Interviewer: The target is dihydrofolate reductase from Piscirickettsia: MRVSMIAALANNRVIGKDNDLVWHLPDDFKWFVLQTKYKPIIMGRRSFESINSKPLPDRRNIIVSSTLAPGSGFEVVKNITDALNLVADEPEVMITGGEGIYTACLPLADRLYLTLVDAEVAGDTYFPKWDHLQWQQTELNYHPIDDKHQYAYRIVILDRIR

The starting minibinder is: GLKEATLTIKYEDKNGEEQEVEVTAKSTKKDLPKVLLEAAAKALKENGVDMEVDAEDYEDVLDSPDEIVLVILYILLSKLKSKKPKITLKQ

Modelled complex:
Amino acid sequence: MRVSMIAALANNRVIGKDNDLVWHLPDDFKWFVLQTKYKPIIMGRRSFESINSKPLPDRRNIIVSSTLAPGSGFEVVKNITDALNLVADEPEVMITGGEGIYTACLPLADRLYLTLVDAEVAGDTYFPKWDHLQWQQTELNYHPIDDKHQYAYRIVILDRIR
Amino acid sequence: GLKEATLTIKYEDKNGEEQEVEVTAKSTKKDLPKVLLEAAAKALKENGVDMEVDAEDYEDVLDSPDEIVLVILYILLSKLKSKKPKITLKQ
């Protein structure tokens, strides 16, 4: 199984502030939806709450929490190991955040799908530094500033070298 | 045949006041997500939300009305910075 992480981050690695989004980038949102669709996703409770506790359709939603009650359309596990074991027969699992989940999963990650937003924004949650590990980087797409996008961005794929 | 859906959007505006918009769309199963998104975007714009949405931009991610909820939620959280948005879809 490929353990993949997907995130959008600013130049200072900010991914959020006050459990909220820090930009409006509709084409990156579309990329996220398409890239995660029909794959199991793993996220923390705060990330789940940031999407209004609404499970993403067409995906198996696995929430890592010791306190979240069971509900419809998602599964709750106590830790990352249990989440990965639950989907171990799948070809790929997508780690969708937040900071604590990214940090815990980074040592296990086989692939990173990163949207590198050309912005310096204030925030309180960060994507972990990854440069202590070895990666092969492929640039997939460049998106300029336009009438719907305040910031330019690049999408890169980082494949783990072991 | 025609399918009908009602979308109720509760959100907190820039002044911290709770607002509610409700839209109903009736269309074919294939077109219902797009028509509903257009109706929701129009209603939010009329309610003072600065929201420019071209539903054609989302055609390849709008397989079902449930995905409209995701799109509207993203817009409310990212553009309006709304706290505690609540979106209800009834079919």

Designer: All structures and binding outcomes here are computed, not measured.

Interviewer: The first mutant changes binder leucine 73 to asparagine and tyrosine 74 to isoleucine. What do the originals touch?

Designer: From the second helix, Leu73 meets target Ile51 and Asn52, while Tyr74 lies against target Leu21, His24, Leu25 and Phe29 and hydrogen-bonds to Leu25's backbone. The pair is predicted to impair binding greatly, so the starting design stays. No reliable pose emerges; lost packing at either position could be responsible.

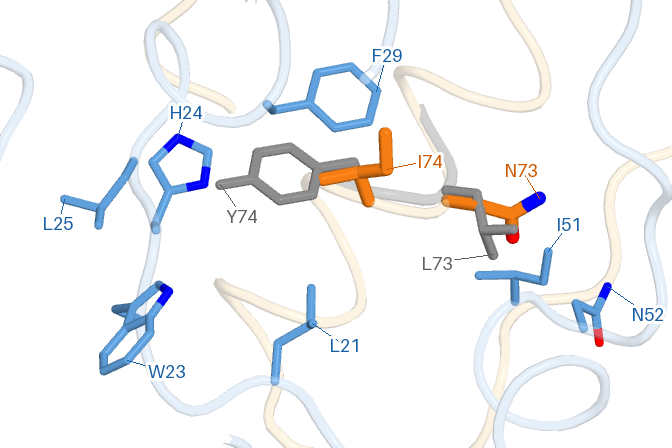
Leucine 73 to asparagine and tyrosine 74 to isoleucine, overlaid on the earlier pose, with old side chains gray, new ones orange and target residues, including Phe29 and Ile51, blue. Here and below, any dashes link polar atoms that lie close in one sampled model; some don't hold up in repeat predictions, and the text doesn't count them.

Interviewer: And serine 27 to threonine?

Designer: This strand residue has no steady target contact. Predicted binding is essentially unchanged, probably because threonine has none either.

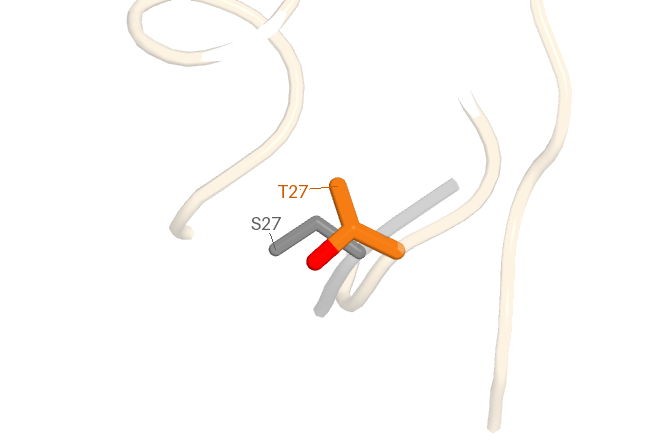
Serine 27 to threonine, with no target residue nearby.

Interviewer: What about serine 78 to glutamine?

Designer: On the second helix, Ser78 touches target Leu21 and hydrogen-bonds to His24. The replacement is predicted to impair binding severely. Its placement is uncertain, but glutamine may be too long for this spot.

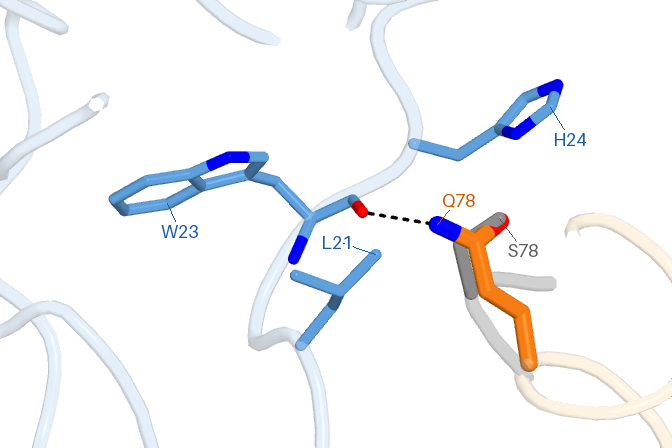
Serine 78 to glutamine, beside target Leu21, Trp23 and His24.

Interviewer: Aspartate 66 to glycine?

Designer: Asp66, early in that helix, rests on target Pro57. Predicted binding holds steady. Glycine only grazes the proline and binder Val69 leaves target Lys54, suggesting both contacts are dispensable.

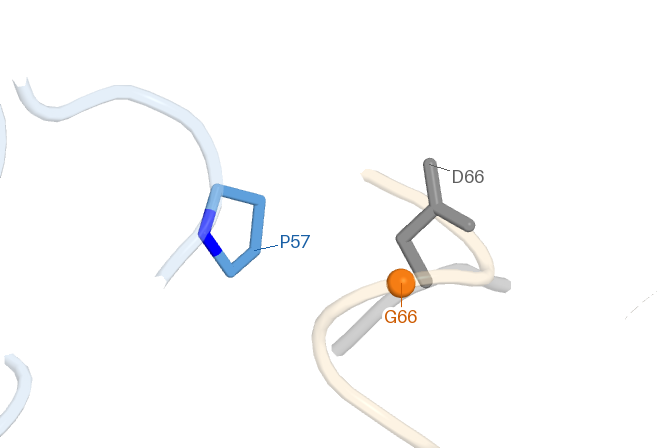
Aspartate 66 to glycine, beside target Pro57.

Interviewer: How about valine 61 to isoleucine with leucine 70 to histidine?

Designer: Loop residue Val61 contacts target Lys30, Val33 and Leu34; helical Leu70 contacts target Phe29 and Leu56. Together the replacements are predicted to improve binding, making this the best design so far. Ile61 adds target Phe29 and a backbone hydrogen bond to Lys37. His70 sits against target Ile51, Lys54 and Leu56, hydrogen-bonding to the backbones of Lys54 and Pro55. Either gain might outweigh losing binder Glu67's salt bridge to target Lys37.

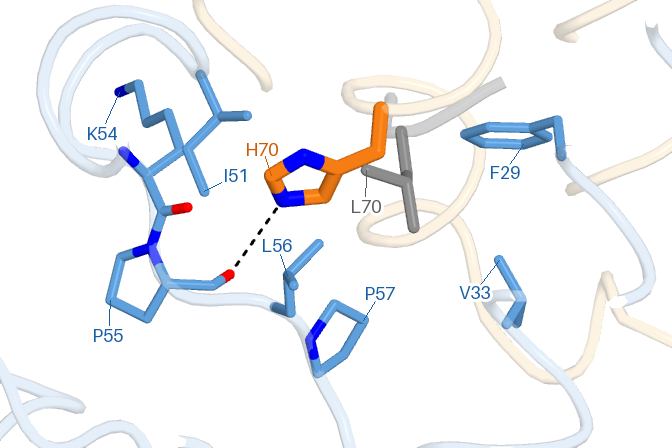
Leucine 70 to histidine, near target Ile51, Lys54, Pro55 and Leu56.

Interviewer: On that design, leucine 77 to phenylalanine with lysine 81 to asparagine?

Designer: Helical Leu77 touches target Leu21, whose backbone accepts a hydrogen bond from binder Lys81. This mutant is predicted to impair binding and is dropped. Phenylalanine adds target Ser50 and binder Lys83 pairs with target Asp18, but asparagine loses the hydrogen bond. That loss or the bulkier ring could explain it.

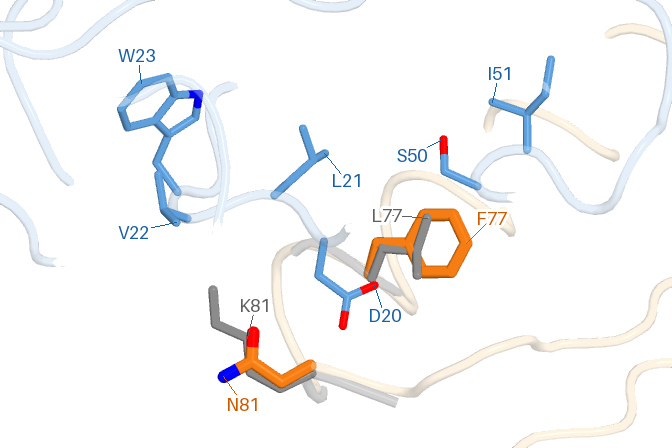
Leucine 77 to phenylalanine and lysine 81 to asparagine, near target Asp20, Leu21 and Ser50.

Interviewer: Serine 82 to tyrosine?

Designer: This loop serine just brushes target Asp20. Tyrosine is predicted to improve binding greatly and is carried forward. It makes no steady target contact itself. Elsewhere, binder Ile87 gains a backbone hydrogen bond to target Lys54, and binder Leu73 leaves target Ile51. The effect may be indirect; the contacts do not explain its size.

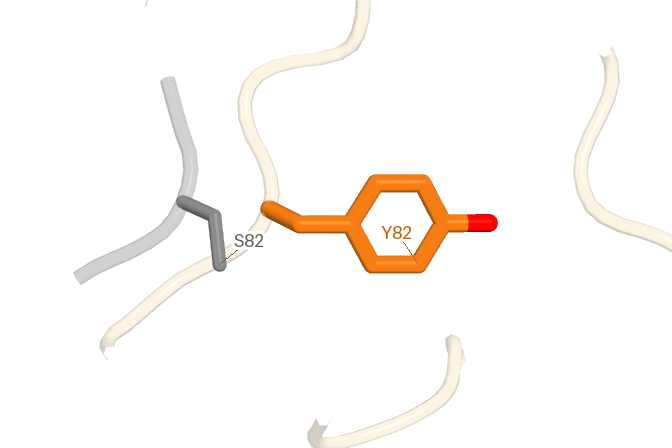
Serine 82 to tyrosine, with no target residue nearby.

Interviewer: What does histidine 70 to phenylalanine do?

Designer: His70 bonds to the target backbone at Lys54 and Pro55. Replacing it is predicted to impair binding, so histidine stays. Phenylalanine reaches target Phe29, Ile51 and Leu56, but its ring cannot make those hydrogen bonds, which probably matters. Binder Ile87's bond to target Lys54 also disappears.

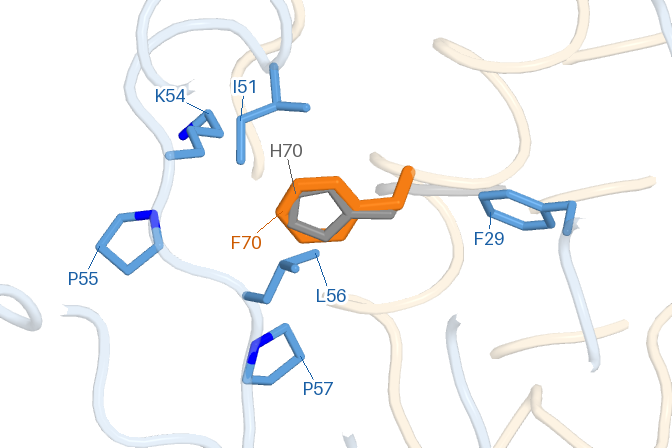
Histidine 70 to phenylalanine, near target Phe29, Lys54, Pro55 and Leu56.

Interviewer: Aspartate 63 to valine with serine 78 to threonine?

Designer: Loop residue Asp63 forms a salt bridge with target Lys37, and Ser78 bonds to target His24. The combination is predicted to impair binding and is set aside. Threonine keeps that bond and adds target Trp23, while valine forfeits the bridge. Either the lost charge or threonine's branching could be the cost.

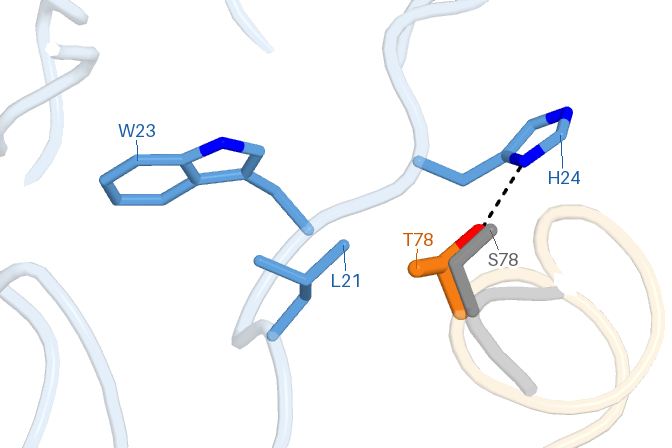
Serine 78 to threonine, beside target Leu21, Trp23 and His24.

Interviewer: Lysine 86 to threonine?

Designer: On the third strand, Lys86 skims target Asn52. Binding is predicted to stay about level. Threonine's contact is equally faint, so this side chain seems peripheral.

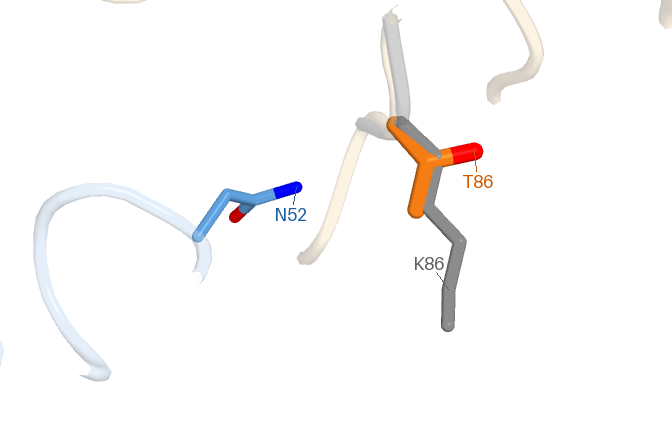
Lysine 86 to threonine, beside target Asn52.

Interviewer: And isoleucine 61 to arginine?

Designer: Ile61 nestles against the target helix at Phe29, Lys30, Val33 and Leu34. Arginine is predicted to impair binding sharply. No dependable pose results, but a positive charge plausibly fits poorly on a greasy patch flanked by lysines.

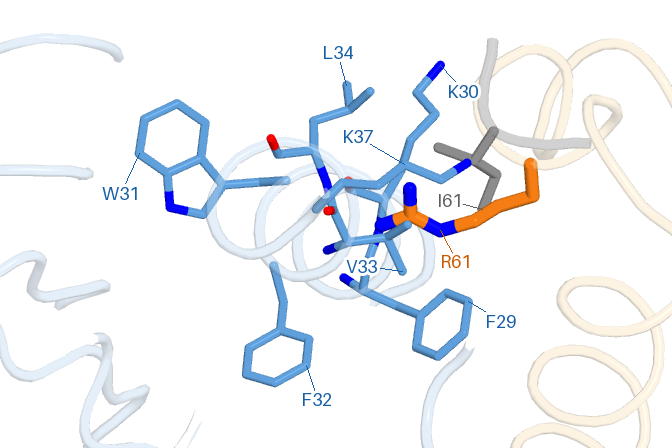
Isoleucine 61 to arginine, overlaid on the earlier pose near target Phe29, Lys30, Val33 and Leu34.

Interviewer: Threonine 88 to glutamate?

Designer: This strand residue hardly reaches target Lys54. The replacement leaves predicted binding much the same and is not kept. Glutamate likewise only grazes the lysine, apparently too loosely to help, although binder Glu67 regains its bridge to target Lys37.

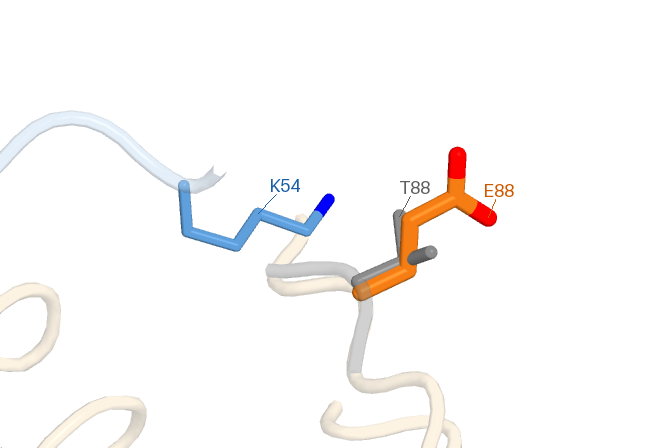
Threonine 88 to glutamate, beside target Lys54.

Interviewer: What about valine 69 to tyrosine with histidine 70 to glutamate?

Designer: Val69 lightly touches target Lys54, beside His70's bonds to the target backbone. This mutant is predicted to impair binding heavily. Yet tyrosine hydrogen-bonds to target Pro55's backbone, and glutamate takes over binder Glu67's salt bridge to target Arg59. Losing histidine's bonds and putting a charge against target Phe29 and Leu56 may cost more, though the two replacements cannot be separated.

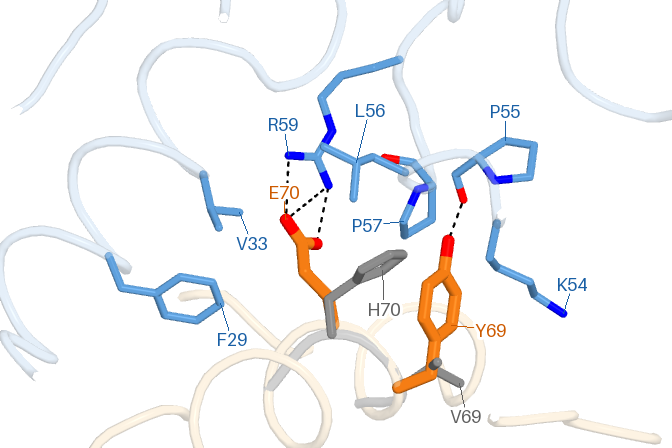
Valine 69 to tyrosine and histidine 70 to glutamate, near target Phe29, Pro55, Leu56 and Arg59.

Interviewer: Glutamate 67 to methionine?

Designer: Helical Glu67 touches target Val33 and Pro57 and pairs with Arg59, but lies near the target's negative Asp58. Methionine is predicted to improve binding and joins the best design so far. It keeps the packing without the repulsion, which seems worth the lost bridge. Binder Ile87 also gains a backbone hydrogen bond to target Asn52.

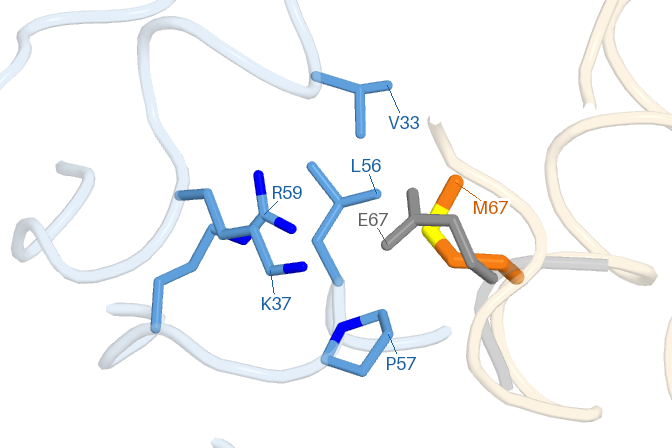
Glutamate 67 to methionine, near target Val33, Pro57 and Arg59.

Interviewer: Isoleucine 68 to valine?

Designer: Ile68, on the same helix, has no steady target contact. Shortening it is predicted to improve binding, so valine is kept. It also stays off the target. Binder Tyr58 gains contact with target Lys30 while binder Val69 and Leu73 lose some packing, leaving the reason unclear.

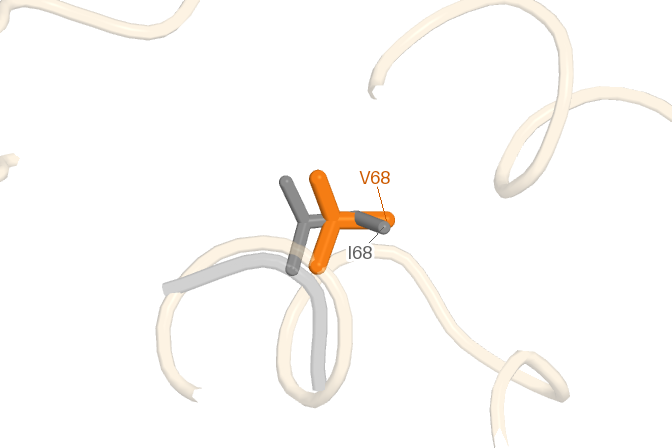
Isoleucine 68 to valine, with no target residue nearby.

Interviewer: Aspartate 63 to glycine with tyrosine 74 to asparagine?

Designer: Asp63 pairs with target Lys37; Tyr74 spans target Leu21, His24, Leu25, Pro26 and Phe29. Changing both is predicted to impair binding, and neither replacement is retained. Glycine loses touch with the target, and asparagine keeps only Phe29, without the bond to Leu25's backbone. Both losses may contribute.

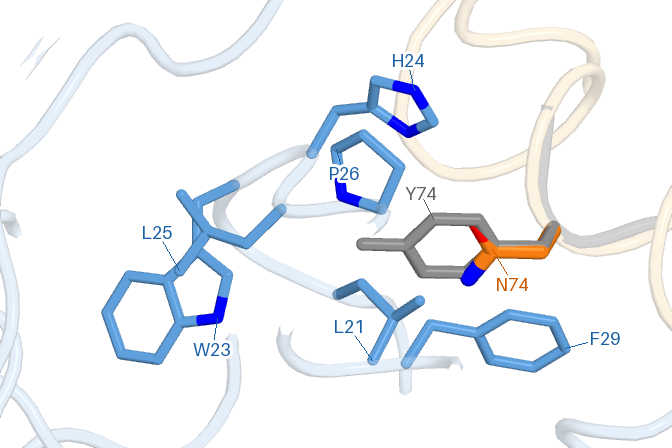
Tyrosine 74 to asparagine, near target Leu21, His24, Leu25 and Phe29.

Interviewer: Serine 64 to glutamate with isoleucine 75 to valine?

Designer: Loop Ser64 brushes target Pro57, and helical Ile75 brushes target His24. Predicted binding scarcely moves, so neither is kept. Glutamate settles against Pro57 but approaches target Asp58, perhaps cancelling any gain, while valine's contact remains marginal.

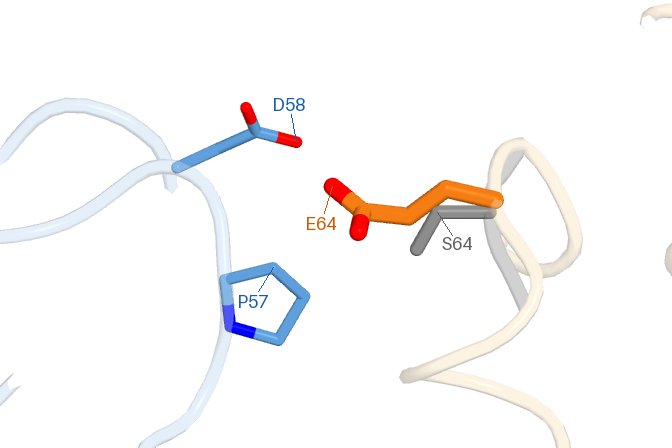
Serine 64 to glutamate, beside target Pro57 and Asp58.

Interviewer: Aspartate 60 to tyrosine?

Designer: In this design, loop residue Asp60 only skirts target Lys30 and Leu34. Tyrosine is predicted to impair binding. It merely grazes Leu34, and binder Tyr58 loses target Lys30, though binder Asp54 pairs with target Lys148. Removing a negative charge near Lys30 may be the cost.

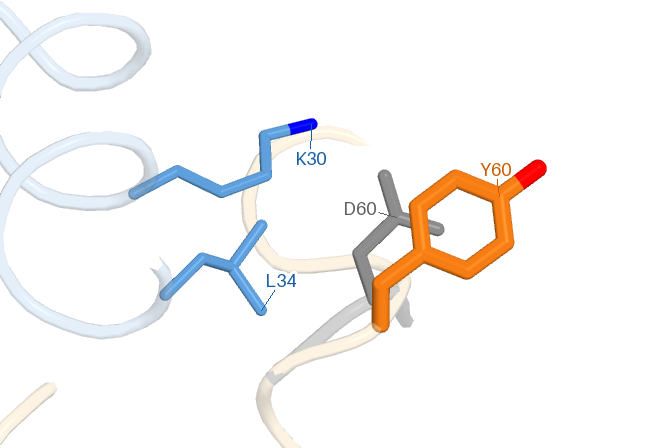
Aspartate 60 to tyrosine, beside target Lys30 and Leu34.

Interviewer: Which design ranks best overall?

Designer: The one combining valine 61 to isoleucine, glutamate 67 to methionine, isoleucine 68 to valine, leucine 70 to histidine and serine 82 to tyrosine. Together they are predicted to improve binding greatly over the start, with a confidently modelled interface. Its sequence is: GLKEATLTIKYEDKNGEEQEVEVTAKSTKKDLPKVLLEAAAKALKENGVDMEVDAEDYEDILDSPDMVVHVILYILLSKLKYKKPKITLKQ

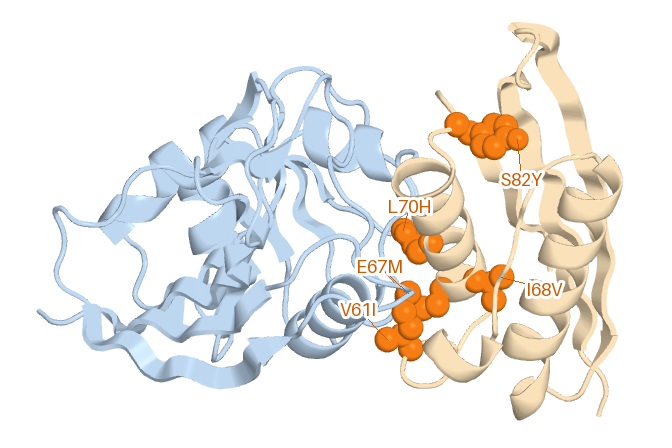
The final complex, with the target pale blue, the binder pale orange and side chains that differ from the start as orange spheres.

Interviewer: What does this target want from a binder?

Designer: The predictions favor an interface carried by the binder's second helix and the preceding loop. Position 61 suits a branched hydrophobic side chain against target Phe29, Val33 and Leu34, and position 67 an uncharged one against target Val33 and Pro57. Histidine at 70 and tyrosine at 74 each combine packing with hydrogen bonding to the target backbone, while a small serine at 78 fits beside target His24. Aspartates at 60 and 63 appear useful near the target's lysines. Binder Val68 and Tyr82 are favored too, for reasons the contacts leave open.

The predictions argue against arginine at 61, glutamine at 78, phenylalanine at 70 and tyrosine at 60. Less directly, the paired replacements warn against putting a negative charge at 70 or giving up the ring at 74.